# Reading a nanobody interface on RimP

The nanobody covers a surface of ribosome maturation factor RimP where a helix runs beside a β-strand. Its CDR3 loop pairs with that strand, backbone to backbone, and reaches side chains toward the helix. All structures and outcomes here are computed, and none has been measured.

Target sequence: MNPTQQHLADRVSGLTEEVIVGTDYFLVDVEVRGHKGTRVVEVYIDSEEEVGHDDLALISKEIGFLLDVEDVVDGSYKLELSSPGIKRPLTMPAQYRKNVGRTLRVRFESDGDEEIVVGDLTDADDEEIELELPSAERLQLPYTTITQARIELPW

Starting nanobody: QLQLQESGPGLVKPSETLSLTCTVSGGSVSADNVINSWIRQPPGKGLEWIGHIDDNGRTDYNPSLENRVTISVDTSKNQFSLKLSSVTAADTAVYYCARVEYDDEEFTTTYYRGQGTLVTVSS

In silico complex, binder last:
């Protein structure tokens, strides 16, 4: 994103956090694209529980209302609110907790080297995850060592 | 891709009817799981929800305005409209059309807001 898009994304992130405070939802990412009069603001939220479209509709209306009141986006715009698809990287502990029982592909740092493993996510807390590798070995990875993690797809 | 554009007179005399139209392009005004709305912001005041019309043609209006408001859809022109009767200077505002779409299969909700149009109520 260019500097103007990043500034808008930062403002939208702050307003989104205000809307979802005290709920089971958490902000995953905000992306802004397009130009004045054609802006598209993409907001990704998720929850450890099931995501309901009635909740997304309510949250979207509240975010849109705040954007309008604060005059954040000049001209016409579109705000898309969605939950991340299975193909987006996991970036927050709550996303790992939600996906316990799935197979992950994890890139991480070990002693200054990057390694990639594929294993079943057996546990996740606020500090680390536990994977079970095909060898049956259990590997514990602090989030601070993980550089990318994705759900491994059968195709 | 979908866009909303407000149109109508920018000046309305007191006691007359304010009439605005929102043209939907890149989508259908009456698609399933859609709510089309009108909102306004008077100068120096907060945003006020006027009302909406859903994909079944059901309307819901702000109680403070409901006796003066009509929202309708014209599918042949792909538009929805606002009529606000018996206007006074208090009805001077920037009027926006807006739309919320729900996609059950992708768990996506999309909010669209038009550019807005200033309507001044003045003799």
């Amino acid at each position: 994103m260019n500097p103007t898009q990043q500034h808008l994304a930062d403002r939208v992130s702050g307003l989104t956090e205000e809307v979802i405070v005290g709920t089971d939802y958490f902000l995953v990412d905000v992306e802004v694209r397009g130009h004045k009069g054609t802006r598209v603001v993409e907001v990704y939220i998720d929850s450890e529980e099931e995501v309901g479209h009635d909740d997304l509709a309510l949250i979207s209306k509240e975010i849109g209302f705040l954007l309008d009141v604060e005059d954040v986006v000049d001209g016409s715009y579109k705000l898309e609110l969605s939950s991340p698809g299975i193909k987006r990287p996991l970036t927050m502990p709550a996303q790992y907790r939600k996906n316990v029982g799935r197979t992950l592909r994890v890139r991480f740092e070990s002693d200054g080297d990057e390694e990639i493993v594929v294993g079943d996510l057996t546990d996740a807390d606020d500090e680390e995850i536990e994977l079970e590798l095909p060898s049956a070995e259990r590997l514990q990875l602090p989030y601070t060592t993980i550089t990318q993690a994705r759900i491994e797809l059968p195709w | 891709q979908l866009q909303l554009q407000e149109s109508g007179p920018g000046l309305v005399k007191p006691s007359e009817t304010l009439s605005l139209t929102c043209t939907v392009s890149g989508g259908s005004v009456s698609a399933d799981n859609v709510i089309n709305s009108w909102i306004r912001q008077p100068p120096g005041k907060g945003l006020e929800w006027i009302g909406h019309i859903d994909d079944n043609g059901r309307t819901d209006y702000n109680p403070s305005l409901e006796n003066r408001v009509t929202i309708s859809v014209d599918t042949s022109k792909n538009q929805f409209s606002l009529k606000l009767s018996s206007v006074t200077a208090a009805d001077t505002a920037v009027y926006y059309c807006a739309r919320v779409e729900y996609d059950d299969e992708e768990f996506t909700t999309t909010y669209y807001r038009g550019q807005g149009t200033l309507v001044t109520v003045s003799s």

Numbering is sequential along each chain, with no antibody scheme. Every mutation is in the binder and is made on the running best, initially the starting nanobody.

## 1. D104S

Q: Asp104 in CDR3 hydrogen-bonds to His53 on the target helix. How does serine fare there?

A: Computed binding goes down, and the starting design stays. The mutant has no reliable predicted pose, but serine may be too small to engage the histidine well.

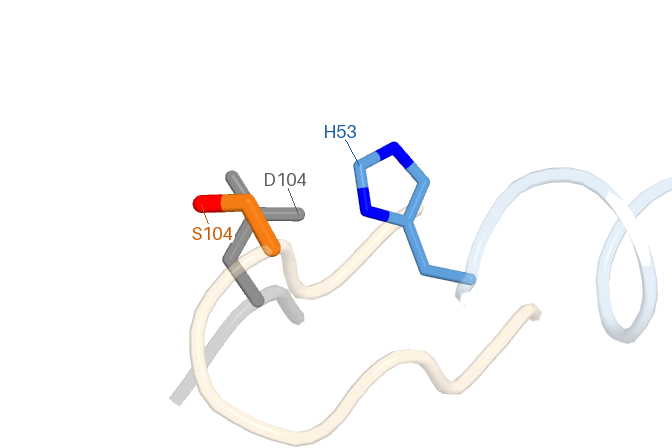
D104S overlaid on the earlier pose near target His53, with the old side chain gray, the new one orange and the target blue. In every panel, a dashed line is a polar contact in that particular model; a bond that most other predictions lack is treated as absent in the text.

## 2. T109L

Q: Thr109 in CDR3 touches the target helix at Leu56, Ala57 and Ser60, while its backbone pairs with strand residue Leu81. What does leucine do?

A: It is expected to reduce affinity and is not kept. No dependable binding mode emerges. Leucine may be too long for the space between helix and strand.

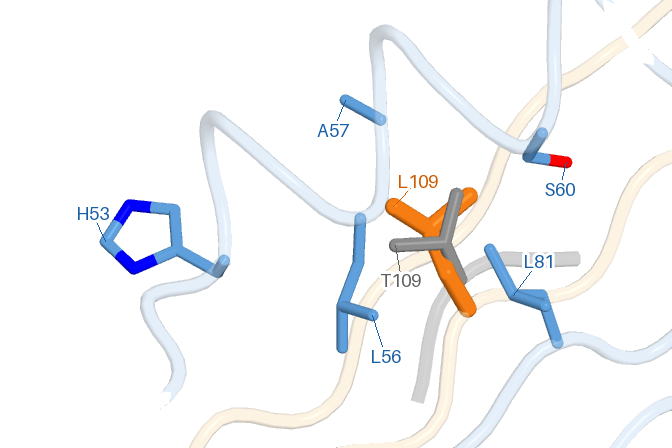
T109L with target His53, Leu56, Ala57, Ser60 and Leu81.

## 3. Y111F and Y112F

Q: In CDR3, Tyr111 lies against target Gly64, Tyr77 and Leu79 and hydrogen-bonds to Asp68, while binder Tyr112 touches target Lys78. What if both lose their hydroxyls?

A: The mutant scores below the running best and is dropped. Its placement is uncertain. Losing the bond to Asp68 is a plausible cause, though the two mutations cannot be separated.

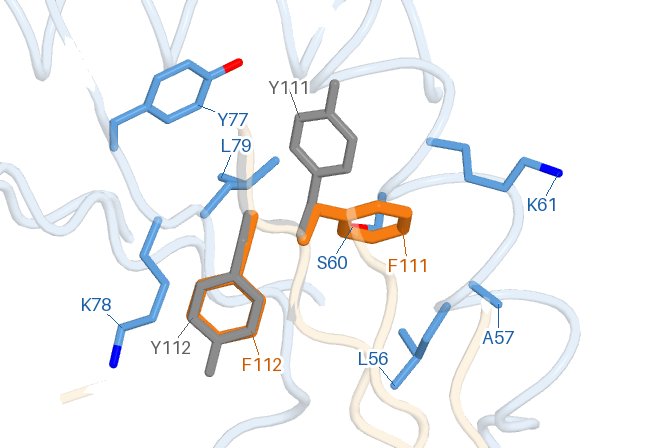
Y111F and Y112F overlaid on the earlier pose, with target residues including Tyr77, Lys78 and Leu79.

## 4. Y111K

Q: Binder Tyr111 bridges the target's helix and strand, beside acidic Asp68. How does a positively charged lysine compare?

A: Computed binding goes down sharply, so tyrosine stays. The model cannot place this mutant with confidence. Any attraction to Asp68 apparently fails to replace the ring's broad contact with Gly64, Tyr77 and Leu79.

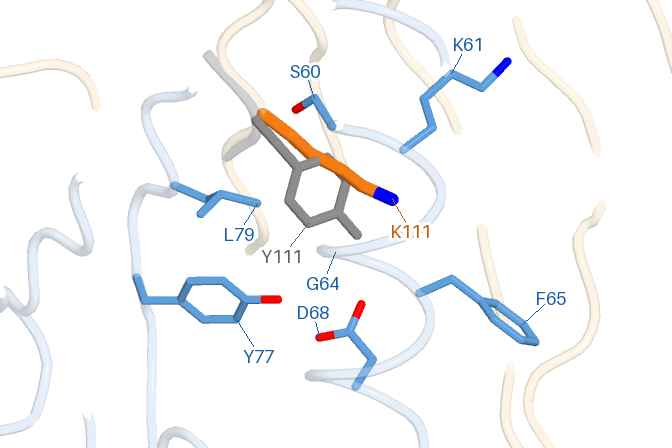
Y111K overlaid on the earlier pose, with target residues including Gly64, Asp68, Tyr77 and Leu79.

## 5. Y111D

Q: What happens when aspartate replaces the same tyrosine, with its ring on target Gly64 and its hydrogen bond to Asp68?

A: This mutant scores far below the running best and is discarded. No trustworthy pose results. Aspartate probably leaves the ring's space empty while bringing a like charge near Asp68.

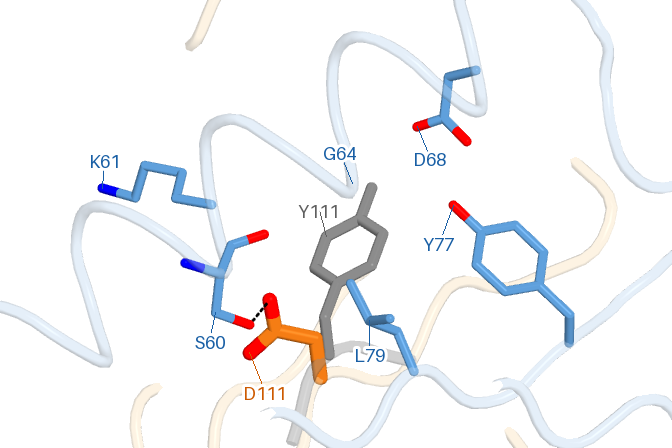
Y111D with target residues including Gly64, Asp68, Tyr77 and Leu79.

## 6. T110H

Q: Thr110 in CDR3 rests against Lys78 and Glu80 on the target strand. What is the effect of histidine?

A: It is expected to reduce affinity, and threonine remains. The new contacts are unclear. Threonine's β-branched shape favors an extended backbone, which histidine may support less well.

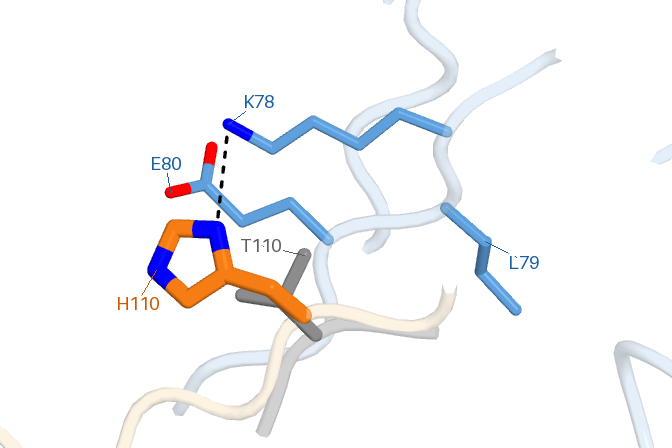
T110H with target Lys78, Leu79 and Glu80.

## 7. Y102L and Y111K

Q: Tyr102 in CDR3 touches target His53 and Ala57, and binder Tyr111 sits farther along the helix at Gly64 and Asp68. What follows when they become leucine and lysine?

A: Computed binding goes down steeply, and neither mutation is kept. The complex is not reliably modelled. Y111K alone causes a large drop, so the effect of Y102L is unknown.

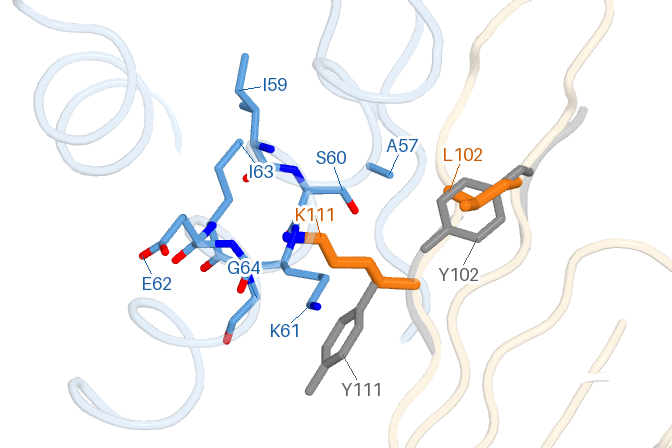
Y102L and Y111K overlaid on the earlier pose, with target residues including Ala57, Ser60, Lys61 and Gly64.

## 8. T109V

Q: Binder Thr109 faces target Leu56, Ala57 and Ser60. What does exchanging its hydroxyl for a methyl group do?

A: The mutant scores far above the starting design and becomes the running best. Valine keeps those neighbors and the backbone bond to target Leu81. Elsewhere, binder Phe107 gains backbone pairing with target Ser83, and the backbone of binder Asp104 bonds to target His53. A nonpolar group of threonine's shape probably suits Leu56 better and helps seat the loop.

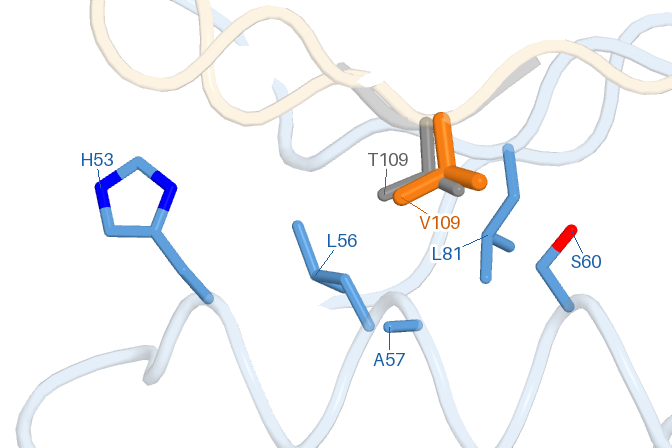
T109V with target His53, Leu56, Ala57, Ser60 and Leu81.

## 9. T108S and V109A

Q: Thr108 in CDR3 touches target Glu80 and Ser82, while binder Val109 faces the helix around Leu56. What if both are trimmed?

A: The pair is expected to reduce affinity greatly, so the T109V design stands. No convincing pose is found. Alanine may leave a gap, and losing β-branching may loosen the strand, but this mutant cannot apportion the loss.

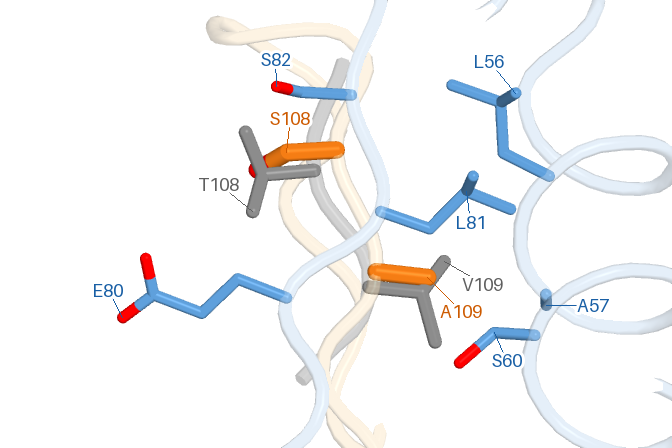
T108S and V109A with target Leu56, Ala57, Ser60, Glu80, Leu81 and Ser82.

## 10. D104T

Q: Binder Asp104 now leans on target His53 and hydrogen-bonds to it through side chain and backbone. How does threonine compare?

A: Computed binding is essentially unchanged, and the running best stays. Threonine keeps the packing and backbone bond without the side-chain bond, suggesting that the carboxylate is dispensable in this design.

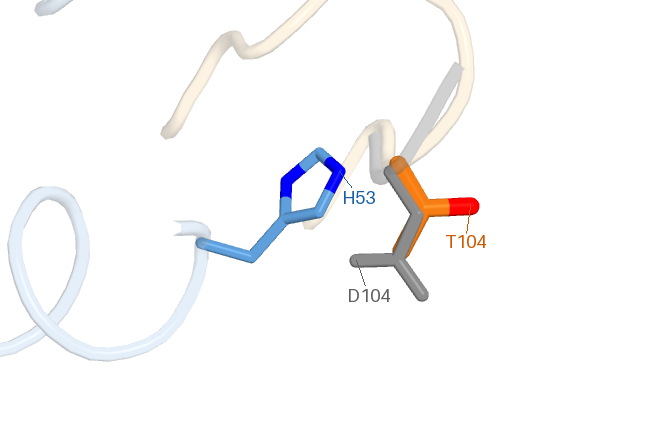
D104T beside target His53.

## 11. F107E

Q: Phe107 in CDR3 nestles against target Val51, His53 and Leu56, its backbone paired with Ser83. What does glutamate do?

A: It scores below the running best and is set aside. Glutamate hydrogen-bonds to Ser83, but the ring's contacts and the backbone pairing disappear. A charged group seems poorly matched to this largely nonpolar patch.

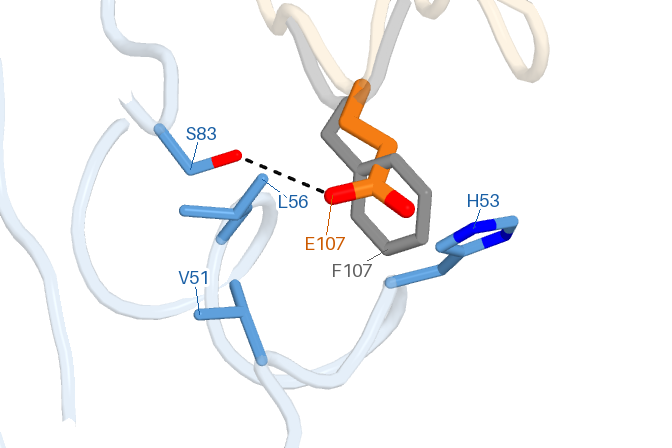
F107E with target Val51, His53, Leu56 and Ser83.

## 12. E105D

Q: Glu105 in CDR3 only grazes target His53. What does shortening it do?

A: The mutant scores about level with the running best and is not adopted. Aspartate makes no consistent target contact. The charge is preserved, and this side chain probably contributes little to the interface.

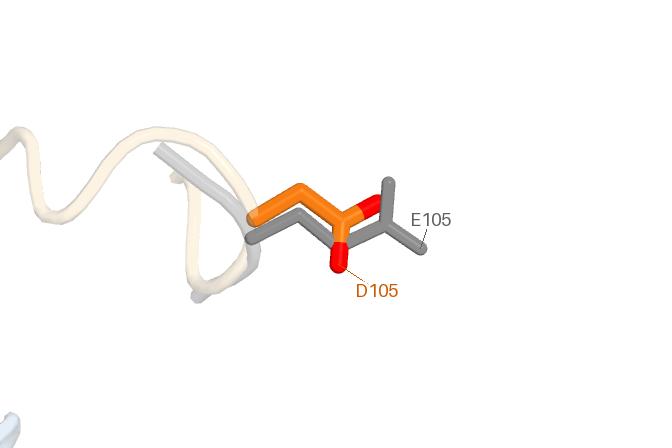
E105D, with no target residue near enough to draw.

## 13. D104F

Q: What happens when binder Asp104, hydrogen-bonded to target His53, gives way to phenylalanine?

A: Computed binding goes up, and D104F joins T109V in the running best. Phenylalanine lies against His53 without the hydrogen bonds, and binder Val109 loses touch with target Ala57. Taken with serine and threonine, this suggests that surface contact with the histidine matters more than charge, although serine is tested only with Thr109.

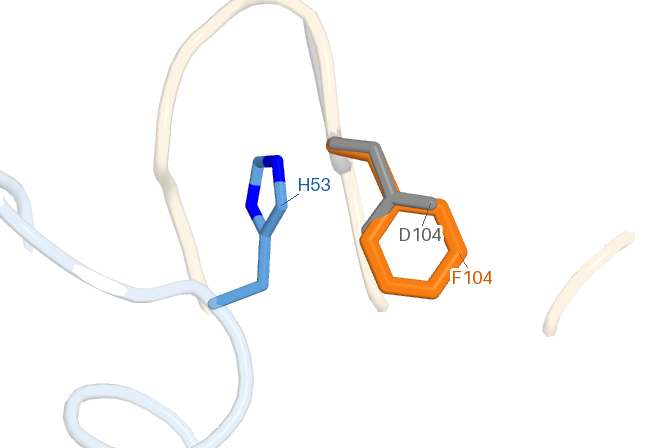
D104F beside target His53.

## 14. T108S

Q: Binder Thr108 now touches target Glu80 and hydrogen-bonds to Ser82. How does serine fare as a single mutation?

A: It is expected to reduce affinity, so threonine is retained. Serine still touches Ser82 but loses the hydrogen bond and the Glu80 contact. Threonine's methyl probably adds packing and orients the hydroxyl.

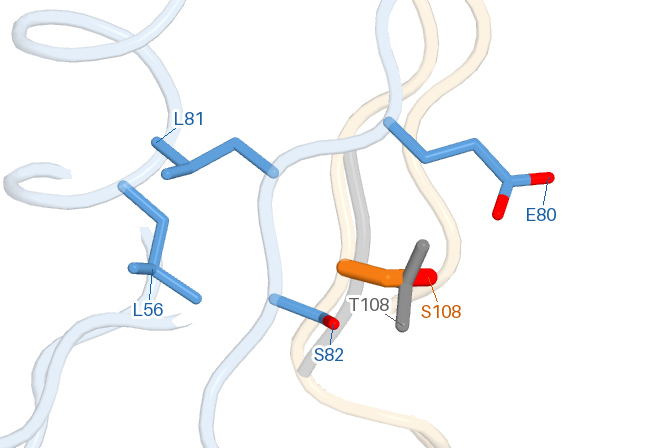
T108S with target Leu56, Glu80, Leu81 and Ser82.

## 15. V100F and F107Y

Q: Val100 in CDR3 has no lasting target contact, while binder Phe107 covers target Val51, His53 and Leu56. What results from placing a ring at the first and adding a hydroxyl to the second?

A: Together they are expected to enhance affinity, and both are carried forward. Phe100 reaches Ser60 and Lys61 on the target helix, while Tyr107 keeps phenylalanine's contacts. The added helix coverage may explain the gain, but neither mutation is tested alone.

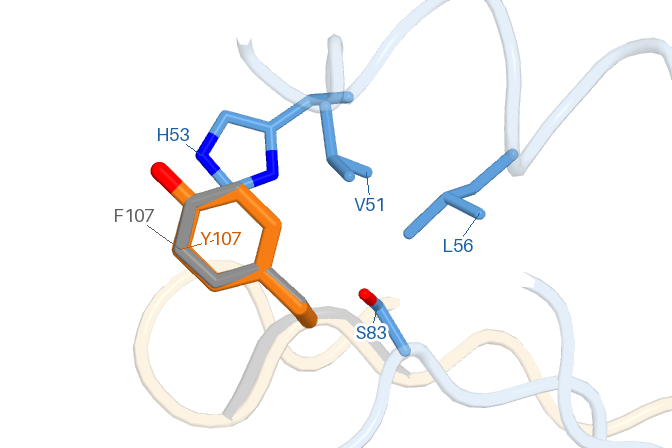
F107Y with target Val51, His53, Leu56 and Ser83.

## What the predictions favor

The best design overall carries V100F, D104F, F107Y and T109V. It scores far above the start, with a confidently modelled interface.

Final nanobody: QLQLQESGPGLVKPSETLSLTCTVSGGSVSADNVINSWIRQPPGKGLEWIGHIDDNGRTDYNPSLENRVTISVDTSKNQFSLKLSSVTAADTAVYYCARFEYDFEEYTVTYYRGQGTLVTVSS

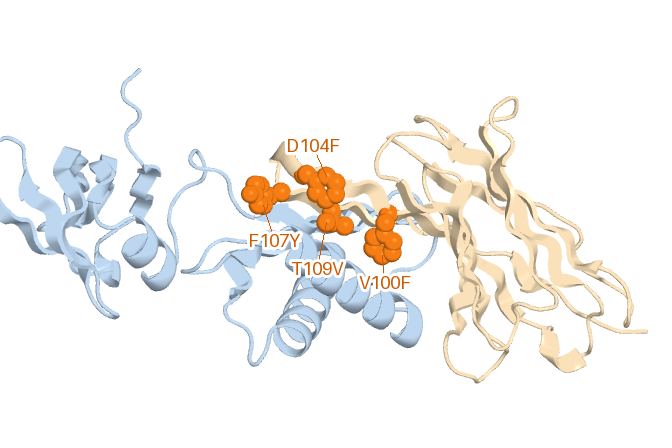
The final complex, with the target pale blue, the binder pale orange and the side chains that differ from the start as orange spheres.

The predictions favor an extended binder strand whose residues 107, 109, 111 and 113 pair through their backbones with target Ser83, Leu81, Leu79 and Tyr77. Binder position 109 does best with compact, nonpolar valine, flanked by threonines. Position 111 favors tyrosine, which spans helix and strand and bonds to target Asp68. Binder Arg113 forms a salt bridge with that same aspartate, though it is never varied.

Around target His53, the predictions favor aromatic rings at binder positions 104 and 107, and a ring at 100 may help by extending contact along the helix. They disfavor charge at 111, glutamate at 107, leucine at 109, histidine at 110 and serine at 104 or 108.